# A nanobody against bacterial holo-[acyl-carrier-protein] synthase

The surface this nanobody covers on bacterial holo-[acyl-carrier-protein] synthase is built from helices, a short stretch of strand and a tryptophan-bearing loop. Aromatic and aliphatic side chains lie among arginines and acidic residues. All structures and binding outcomes here come from computational prediction, with nothing measured in the lab.

Target sequence: MIIAIGIDLIEISRIEEVFSRQGERFARRVFTDAEVEYCEARASRFASYAARFAAKEAAMKALGTGWADGIAWRDIEVVRDERGTPSLELRGRALARLAEVGASKAHLSLTHSNDLAMAQVILEA

Starting nanobody: QVQLQESGGGLVQAGGSLRLSCAVSGINLLLDFSYWYRQAPGKQRELVAIINIIGRTKYADSAKGRFTISRDNTKNTVYLQMDNLKPEDTAVYYCNAYLDGRDYWGQGTQVTVSS

Structure prediction before any mutation:
Amino acid sequence: MIIAIGIDLIEISRIEEVFSRQGERFARRVFTDAEVEYCEARASRFASYAARFAAKEAAMKALGTGWADGIAWRDIEVVRDERGTPSLELRGRALARLAEVGASKAHLSLTHSNDLAMAQVILEA
Amino acid sequence: QVQLQESGGGLVQAGGSLRLSCAVSGINLLLDFSYWYRQAPGKQRELVAIINIIGRTKYADSAKGRFTISRDNTKNTVYLQMDNLKPEDTAVYYCNAYLDGRDYWGQGTQVTVSS
Repeated sequence: MIIAIGIDLIEISRIEEVFSRQGERFARRVFTDAEVEYCEARASRFASYAARFAAKEAAMKALGTGWADGIAWRDIEVVRDERGTPSLELRGRALARLAEVGASKAHLSLTHSNDLAMAQVILEA
Repeated sequence: QVQLQESGGGLVQAGGSLRLSCAVSGINLLLDFSYWYRQAPGKQRELVAIINIIGRTKYADSAKGRFTISRDNTKNTVYLQMDNLKPEDTAVYYCNAYLDGRDYWGQGTQVTVSS
């Protein structure tokens, strides 16, 4: 049963601009070490970062918190399975919120084209 | 420890402008979200504006088009530019930051708009 849906679209250039001004301060606040390691290995590293930021925003929208309720960016992690398929791992306040809305699973899809990155999150019971 | 201190409040004529500042000290991390709230006498505290870590913003309906939240990460300072002020904007304005599951509040700055 679908509980909620979240989507986010972000300019890759906006993420690049924040990196140029804030560098590691931004990276350490938003992304896990594993996410940074993956993104830095990509030829399109800012597209990878932007997609992951969009995933976190989409997850927050699906969880119904918006930008309130104390969810940390790093509590929403984009992970990859053995086949390389991206998925979400929720921790801390984000995981607690997932249970509060009656969901047991979060599905993720990512894409990017030109200067846009997009993520969609579906919460399922 | 994280400390927030508001400044820039005062008395202003209707139609005027003020810029509030919120200096954040005691931390060298970017804030996930920064907020401005206000509380008028006899009313509940209400959200005015939000800015996230990449500079995306949201505003209460009463603030849209007149107020602008911004941030200077080199100074660890959050701003609220208030234009076209009205007597109903009279309130104590509070800066709020949410970091690692904790709320941090400033002491507030009084804004008084005379007709």

Residues are numbered sequentially along each chain, not by an antibody scheme. Substitutions are always in the binder, and each trial is made from, and compared with, the current lead, initially the starting nanobody.

1. What does I54->V do in CDR2? Predicted binding is reduced. Isoleucine rests against the target's V18, F26 and F53. Valine keeps those neighbours and also meets the target's R14, with a backbone hydrogen bond, so lost partners do not explain the result. The shorter side chain may simply fill this hydrophobic patch less well.

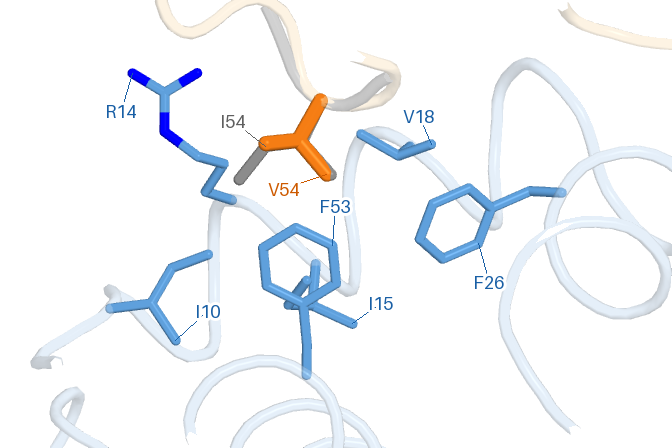
I54->V near the target's R14, V18, F26 and F53, with the old side chain in gray, the new one in orange and target residues in blue. Throughout, dashed lines are the polar contacts of just the one model drawn; a bond that most other predictions lack is treated as absent in the text.

2. How does I53->M fare, also in CDR2? Computed binding goes down sharply. Isoleucine nestles among the target's F26, R29, V30, F53 and W73, whereas the methionine variant cannot be placed on the target with confidence. Both residues are hydrophobic, which suggests that a long, flexible chain is a poor substitute for a compact, branched one here.

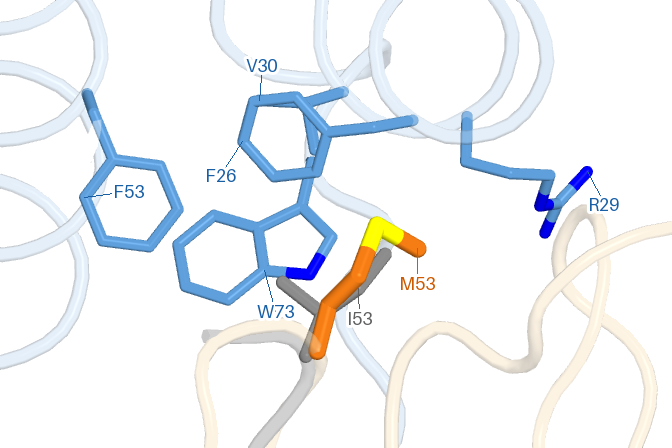
I53->M among the target's F26, R29, V30, F53 and W73.

3. What about I53->L? The variant is predicted to bind worse. Leucine retains the target's F26, V30 and W73 but loses R29 and F53, and the binder's L30 slips away from the target's R25. Leucine is the same size as isoleucine but branches one carbon farther out, so this pocket appears to select for shape.

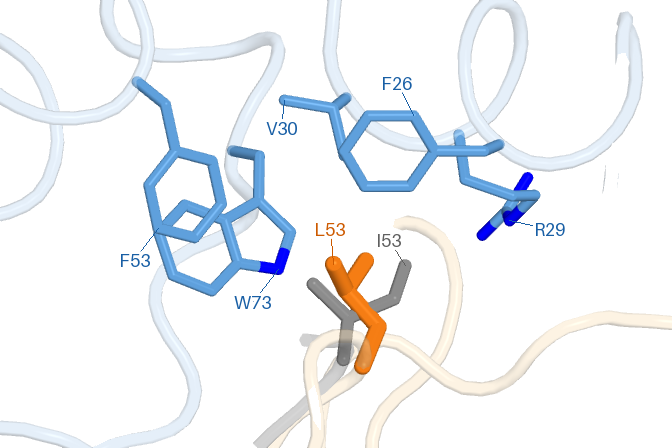
I53->L with the target's F26, R29, V30, F53 and W73.

4. What follows from F33->Q + T57->Y + D100->R, spanning all three CDRs? Predicted affinity is much lower, and no reliable binding pose emerges. The binder gives up a ring that lay against the target's M60, W67 and W73, and gains bulk at a position that only grazed W67. It also swaps a salt bridge to the target's R29 for a like charge. Any of these could contribute.

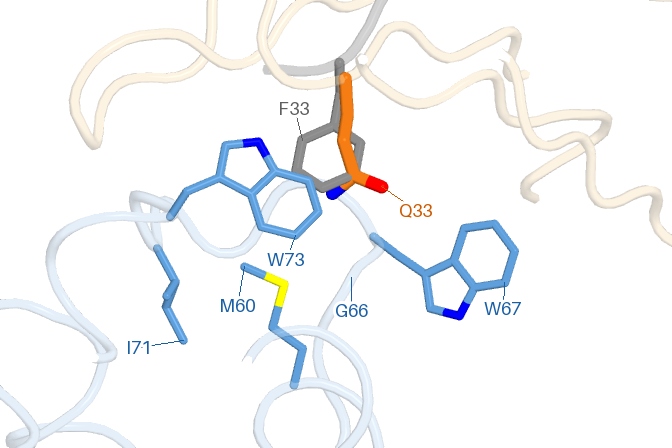
F33->Q beside the target's M60, W67 and W73.

5. What happens with Y98->L in CDR3? Predicted binding is improved, and this variant becomes the current lead. Both side chains lie against the target's G70, so the contacts offer no clear explanation. Glycine leaves the loop backbone exposed, and leucine may settle against it more comfortably than tyrosine with its polar hydroxyl.

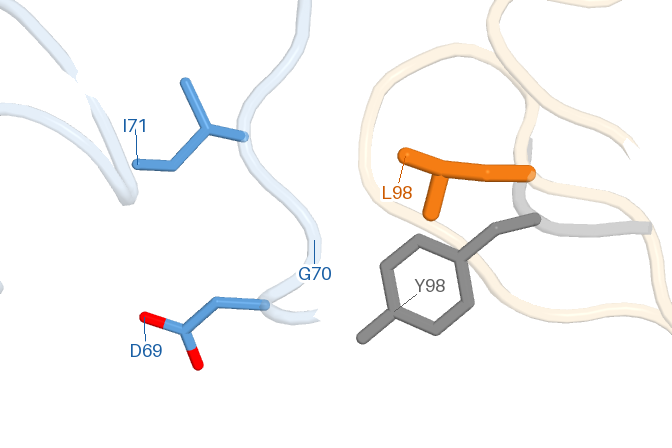
Y98->L next to the target's D69, G70 and I71.

6. How does I50->Y + R56->K + D100->S play out? The modelled interface deteriorates badly. At CDR2 position 50, tyrosine touches the target's W67 as isoleucine did. The binder's R56 formed salt bridges with the target's D8 and E57 and a hydrogen bond to the L9 backbone, and of these lysine keeps only the D8 bridge. Serine gives up the salt bridge to the target's R29. The thinner polar network is a plausible cause, though no single substitution can be blamed.

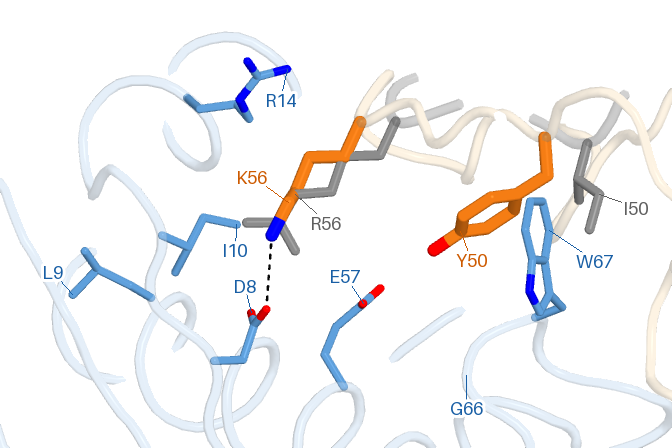
R56->K and I50->Y with the target's D8, L9, R14, E57 and W67.

7. What is the effect of N52->A in CDR2? Computed binding falls steeply. Asparagine hydrogen-bonds to the target's E57 and touches W67 and W73, while alanine reaches only W67. In CDR1, L30 and D32 also lose backbone hydrogen bonds to the target's R29 and W73, respectively. This small amide seems both to satisfy an acidic partner and to help seat the neighbouring loop.

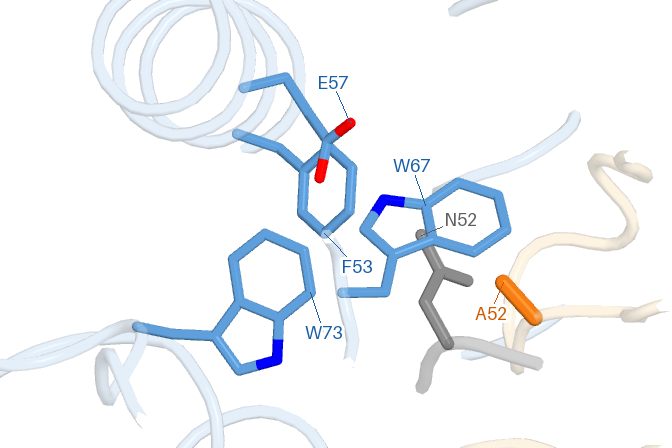
N52->A near the target's E57, W67 and W73.

8. Where does D32->N + Y35->H + N52->L + I54->G lead? The design is predicted to bind far worse, and its placement is uncertain. In the current lead, the binder's D32 pairs with the target's R29, Y35 hydrogen-bonds to the W67 backbone, N52 bonds to E57, and I54 fills a hydrophobic patch. The substitutions remove a charge, shorten a hydrogen-bond donor, replace an amide with hydrocarbon and delete a side chain. Their effects cannot be separated.

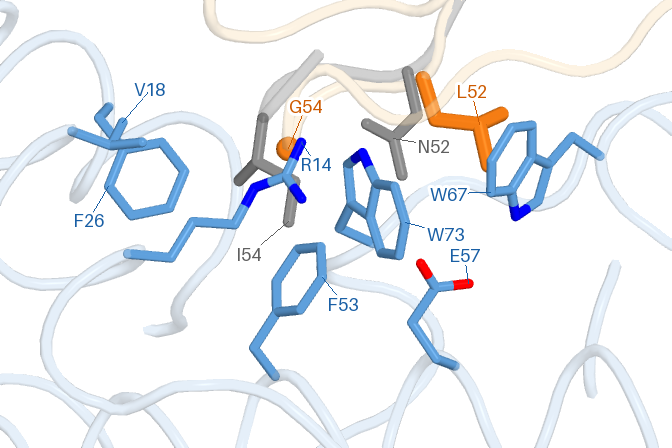
I54->G and N52->L, laid onto the earlier design's pose, with the target's V18, F26, F53, E57 and W67.

9. And D32->R + Y35->F + I54->L + G55->I? Predicted binding is greatly reduced, with no dependable pose to inspect. Arginine brings a positive charge to where aspartate paired with the target's R29, and phenylalanine lacks the hydroxyl that can bond to the target's W67 backbone. In CDR2, leucine reshapes a hydrophobic contact, and isoleucine replaces a flexible glycine that brushed the target's R14. Repulsion and crowding are both possible.

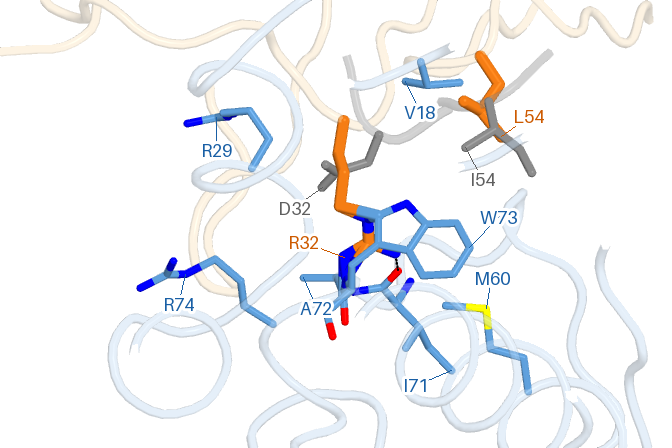
I54->L and D32->R with the target's V18, R29 and W73.

10. What does R56->K do on its own? Predicted affinity is lower. Lysine keeps the salt bridge to the target's D8 and touches R14 and W67, but loses E57, I10 and the hydrogen bond to the L9 backbone. The binder's I54 picks up contacts with the target's I10, R14 and I15, without making up the difference. Charge alone seems insufficient: arginine's broad guanidinium group can engage several acceptors at once.

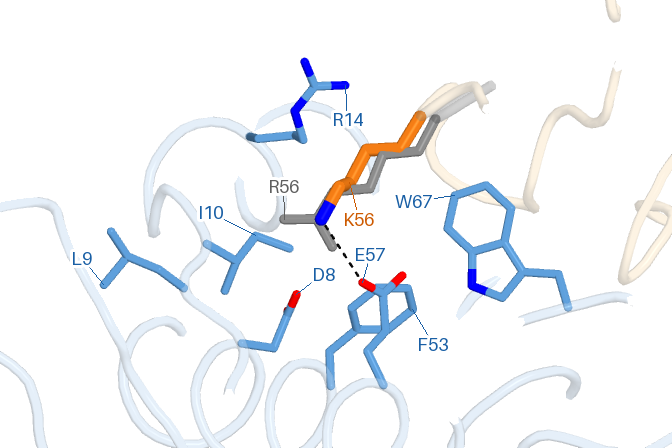
R56->K among the target's D8, L9, I10, R14 and E57.

11. How does F33->L turn out in CDR1? The modelled interface deteriorates severely. Phenylalanine sits against the target's M60, W67 and W73, but leucine leaves them all and touches A68 instead. The binder's D32 also loses its hold on the target's W73, and Y35 its hydrogen bond to W67. A flat ring is probably needed to fill this aromatic site and keep its neighbours positioned.

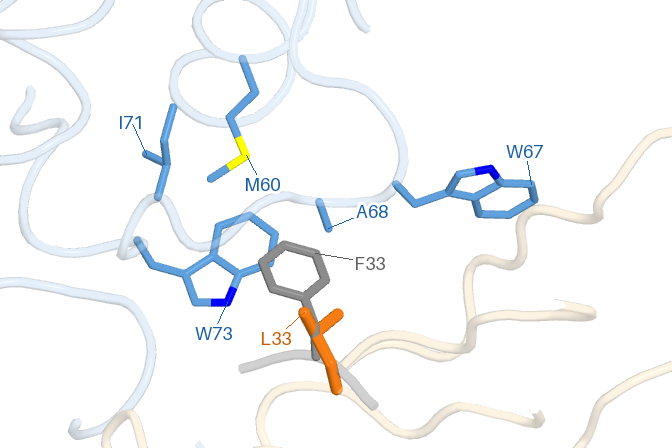
F33->L with the target's M60, W67, A68 and W73.

12. What comes of L31->I + K58->E + L98->F + G101->R? Computed binding goes up, and all four substitutions enter the current lead. In CDR3, phenylalanine extends the contact with the target's G70 to I71 and A72. Arginine, replacing a glycine that hardly met the target, lies against A72 and forms a salt bridge with D75. Binder position 31 still has no stable contact, position 58 still touches the target's W67, and D32 loses its backbone hydrogen bond to W73. The wider CDR3 footprint is the likeliest explanation, but neither of its substitutions is tested alone.

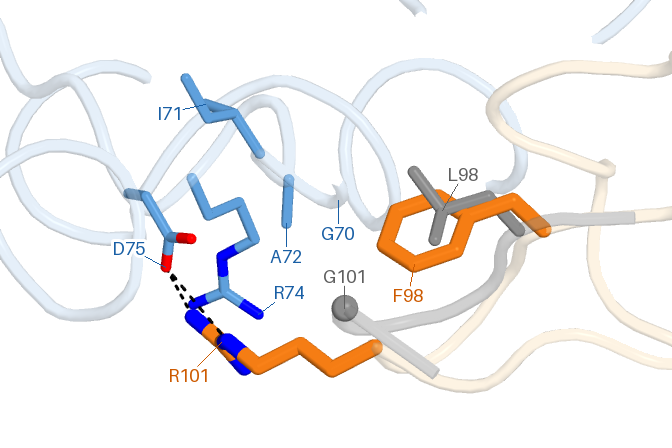
L98->F and G101->R along the target's G70, I71, A72 and D75.

13. What about L29->S + S34->N + D103->H? The variant is predicted to bind better and takes over as the current lead. In CDR1, the binder's L29 only skimmed the target's R25 and R29, whereas serine hydrogen-bonds to the latter. Binder position 34 still makes no lasting contact, and H103 in CDR3 comes just within reach of the target's D69 and G70. Elsewhere, the binder's Y35 and I50 gain contact with the target's A68, and D32 settles against R29. The new hydrogen bond may help, as may removing an acid near the target's D69, but the credit belongs to the set.

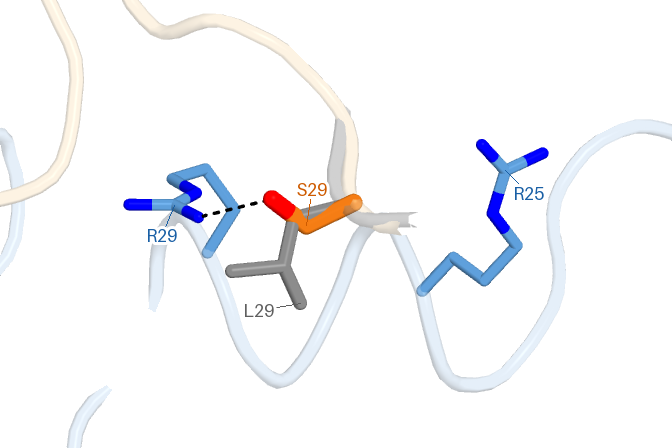
L29->S beside the target's R25 and R29.

14. How does L30->F fare in CDR1? Predicted binding is reduced. Leucine lies against the target's Q22, R25 and F26. Phenylalanine keeps Q22, R25 and the backbone hydrogen bond to the target's R29, but trades contact with F26 for contact with R29. The rigid ring may be unable to reach the hydrophobic surface that leucine finds.

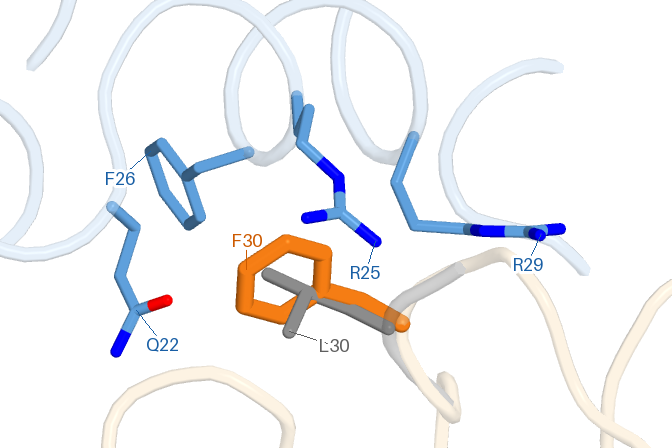
L30->F with the target's Q22, R25, F26 and R29.

15. What results from Y35->K + I50->V + E58->Y + L99->F? Computed binding goes down. Lysine loses tyrosine's hydrogen bond to the target's W67 backbone and only grazes that loop, while valine keeps W67 but loses A68. The new Y58 touches the target's W67 as glutamate did, and F99 makes fuller contact with R29. Meanwhile the binder's N52 and R56 part from W67, and F98 from A72. A looser grip on this target loop probably outweighs the gain.

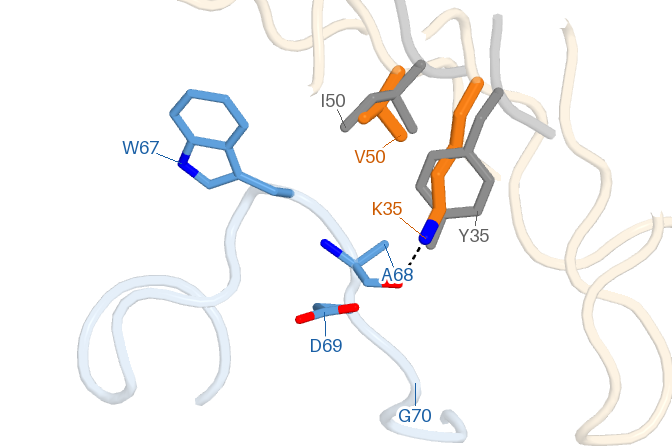
Y35->K and I50->V near the target's W67, A68 and D69.

16. What does D32->E do in CDR1? Predicted binding is essentially unchanged, and the current lead keeps aspartate. Both acids form a salt bridge with the target's R29 and touch W73. Glutamate adds contact with the target's A72 and a hydrogen bond to the W73 backbone, perhaps offset by the cost of ordering a longer side chain.

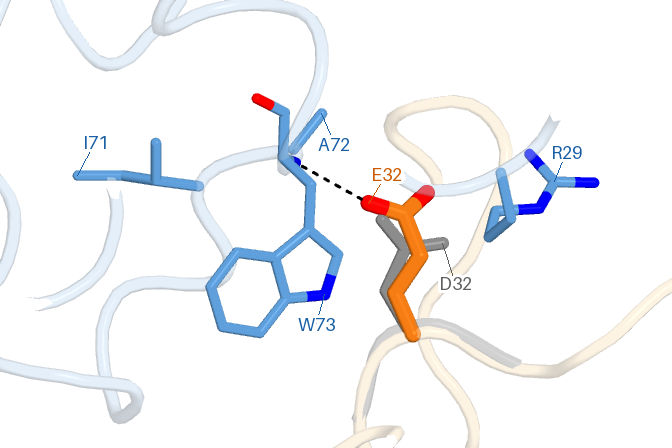
D32->E with the target's R29, A72 and W73.

17. How does D32->R + E58->M + F98->N + H103->S come out? Predicted affinity is far lower, and the complex has no trustworthy pose. Arginine replaces the acidic partner of the target's R29, and asparagine removes the ring covering its G70, I71 and A72. The other substitutions alter a contact with the target's W67 and a glancing one with D69 and G70. Charge reversal is a reasonable suspect here, as in trial 9, but it is not isolated in either.

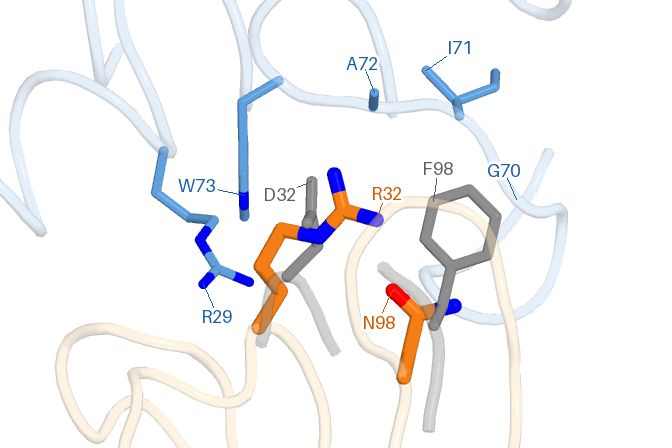
D32->R and F98->N with the target's R29, G70, I71 and A72.

18. What is the outcome of N28->T + N34->A + N52->L + E58->K? The design is predicted to bind much worse. Binder positions 28 and 34 have little or no target contact before or after, and position 58 stays against the target's W67. Leucine keeps asparagine's contacts with the target's W67 and W73 but cannot hydrogen-bond to E57. The binder's I53 also loses the target's F53, and R56 loses W67. The missing hydrogen bond fits the result for N52->A, although the other substitutions may contribute.

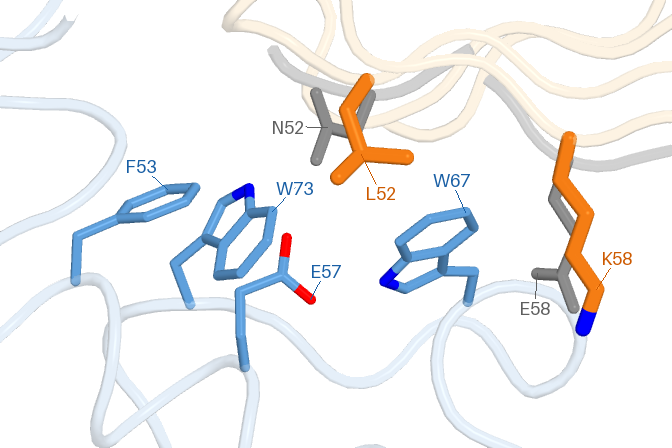
N52->L and E58->K near the target's E57, W67 and W73.

The best design overall comes from trial 13. It carries L29->S + L31->I + S34->N + K58->E + Y98->F + G101->R + D103->H, has a confidently modelled interface, and is predicted to bind far better than the starting nanobody.

Final nanobody: QVQLQESGGGLVQAGGSLRLSCAVSGINSLIDFNYWYRQAPGKQRELVAIINIIGRTEYADSAKGRFTISRDNTKNTVYLQMDNLKPEDTAVYYCNAFLDRRHYWGQGTQVTVSS

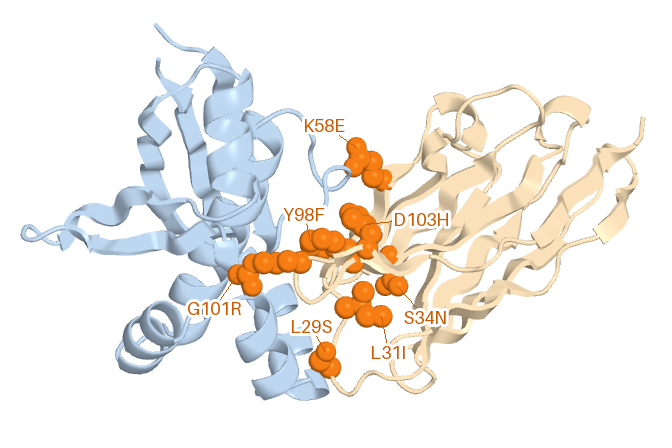
The final complex, with the target in pale blue, the binder in pale orange and side chains that differ from the start as orange spheres.

Against this target, the predictions favor a closely fitted hydrophobic centre. The binder's F33 supplies a ring for the target's M60, W67 and W73. Isoleucines at binder positions 53 and 54, with leucine at 30, fit around the target's F26. Even similar hydrophobic replacements reduce predicted binding at these positions.

Around that centre, the predictions favor specific polar partners: the binder's N52 for the target's E57, and R56 for D8, E57 and the L9 backbone. Either acid serves at binder position 32, facing the target's R29. With less certainty, since they change only in combinations, they favor Y35 and F98 along the target's W67 to A72 loop, S29 and D100 for its R29, and R101 for its D75. They argue against losing the ring at binder position 33, the amide at 52 or the guanidinium at 56, and probably against placing positive charge opposite the target's R29.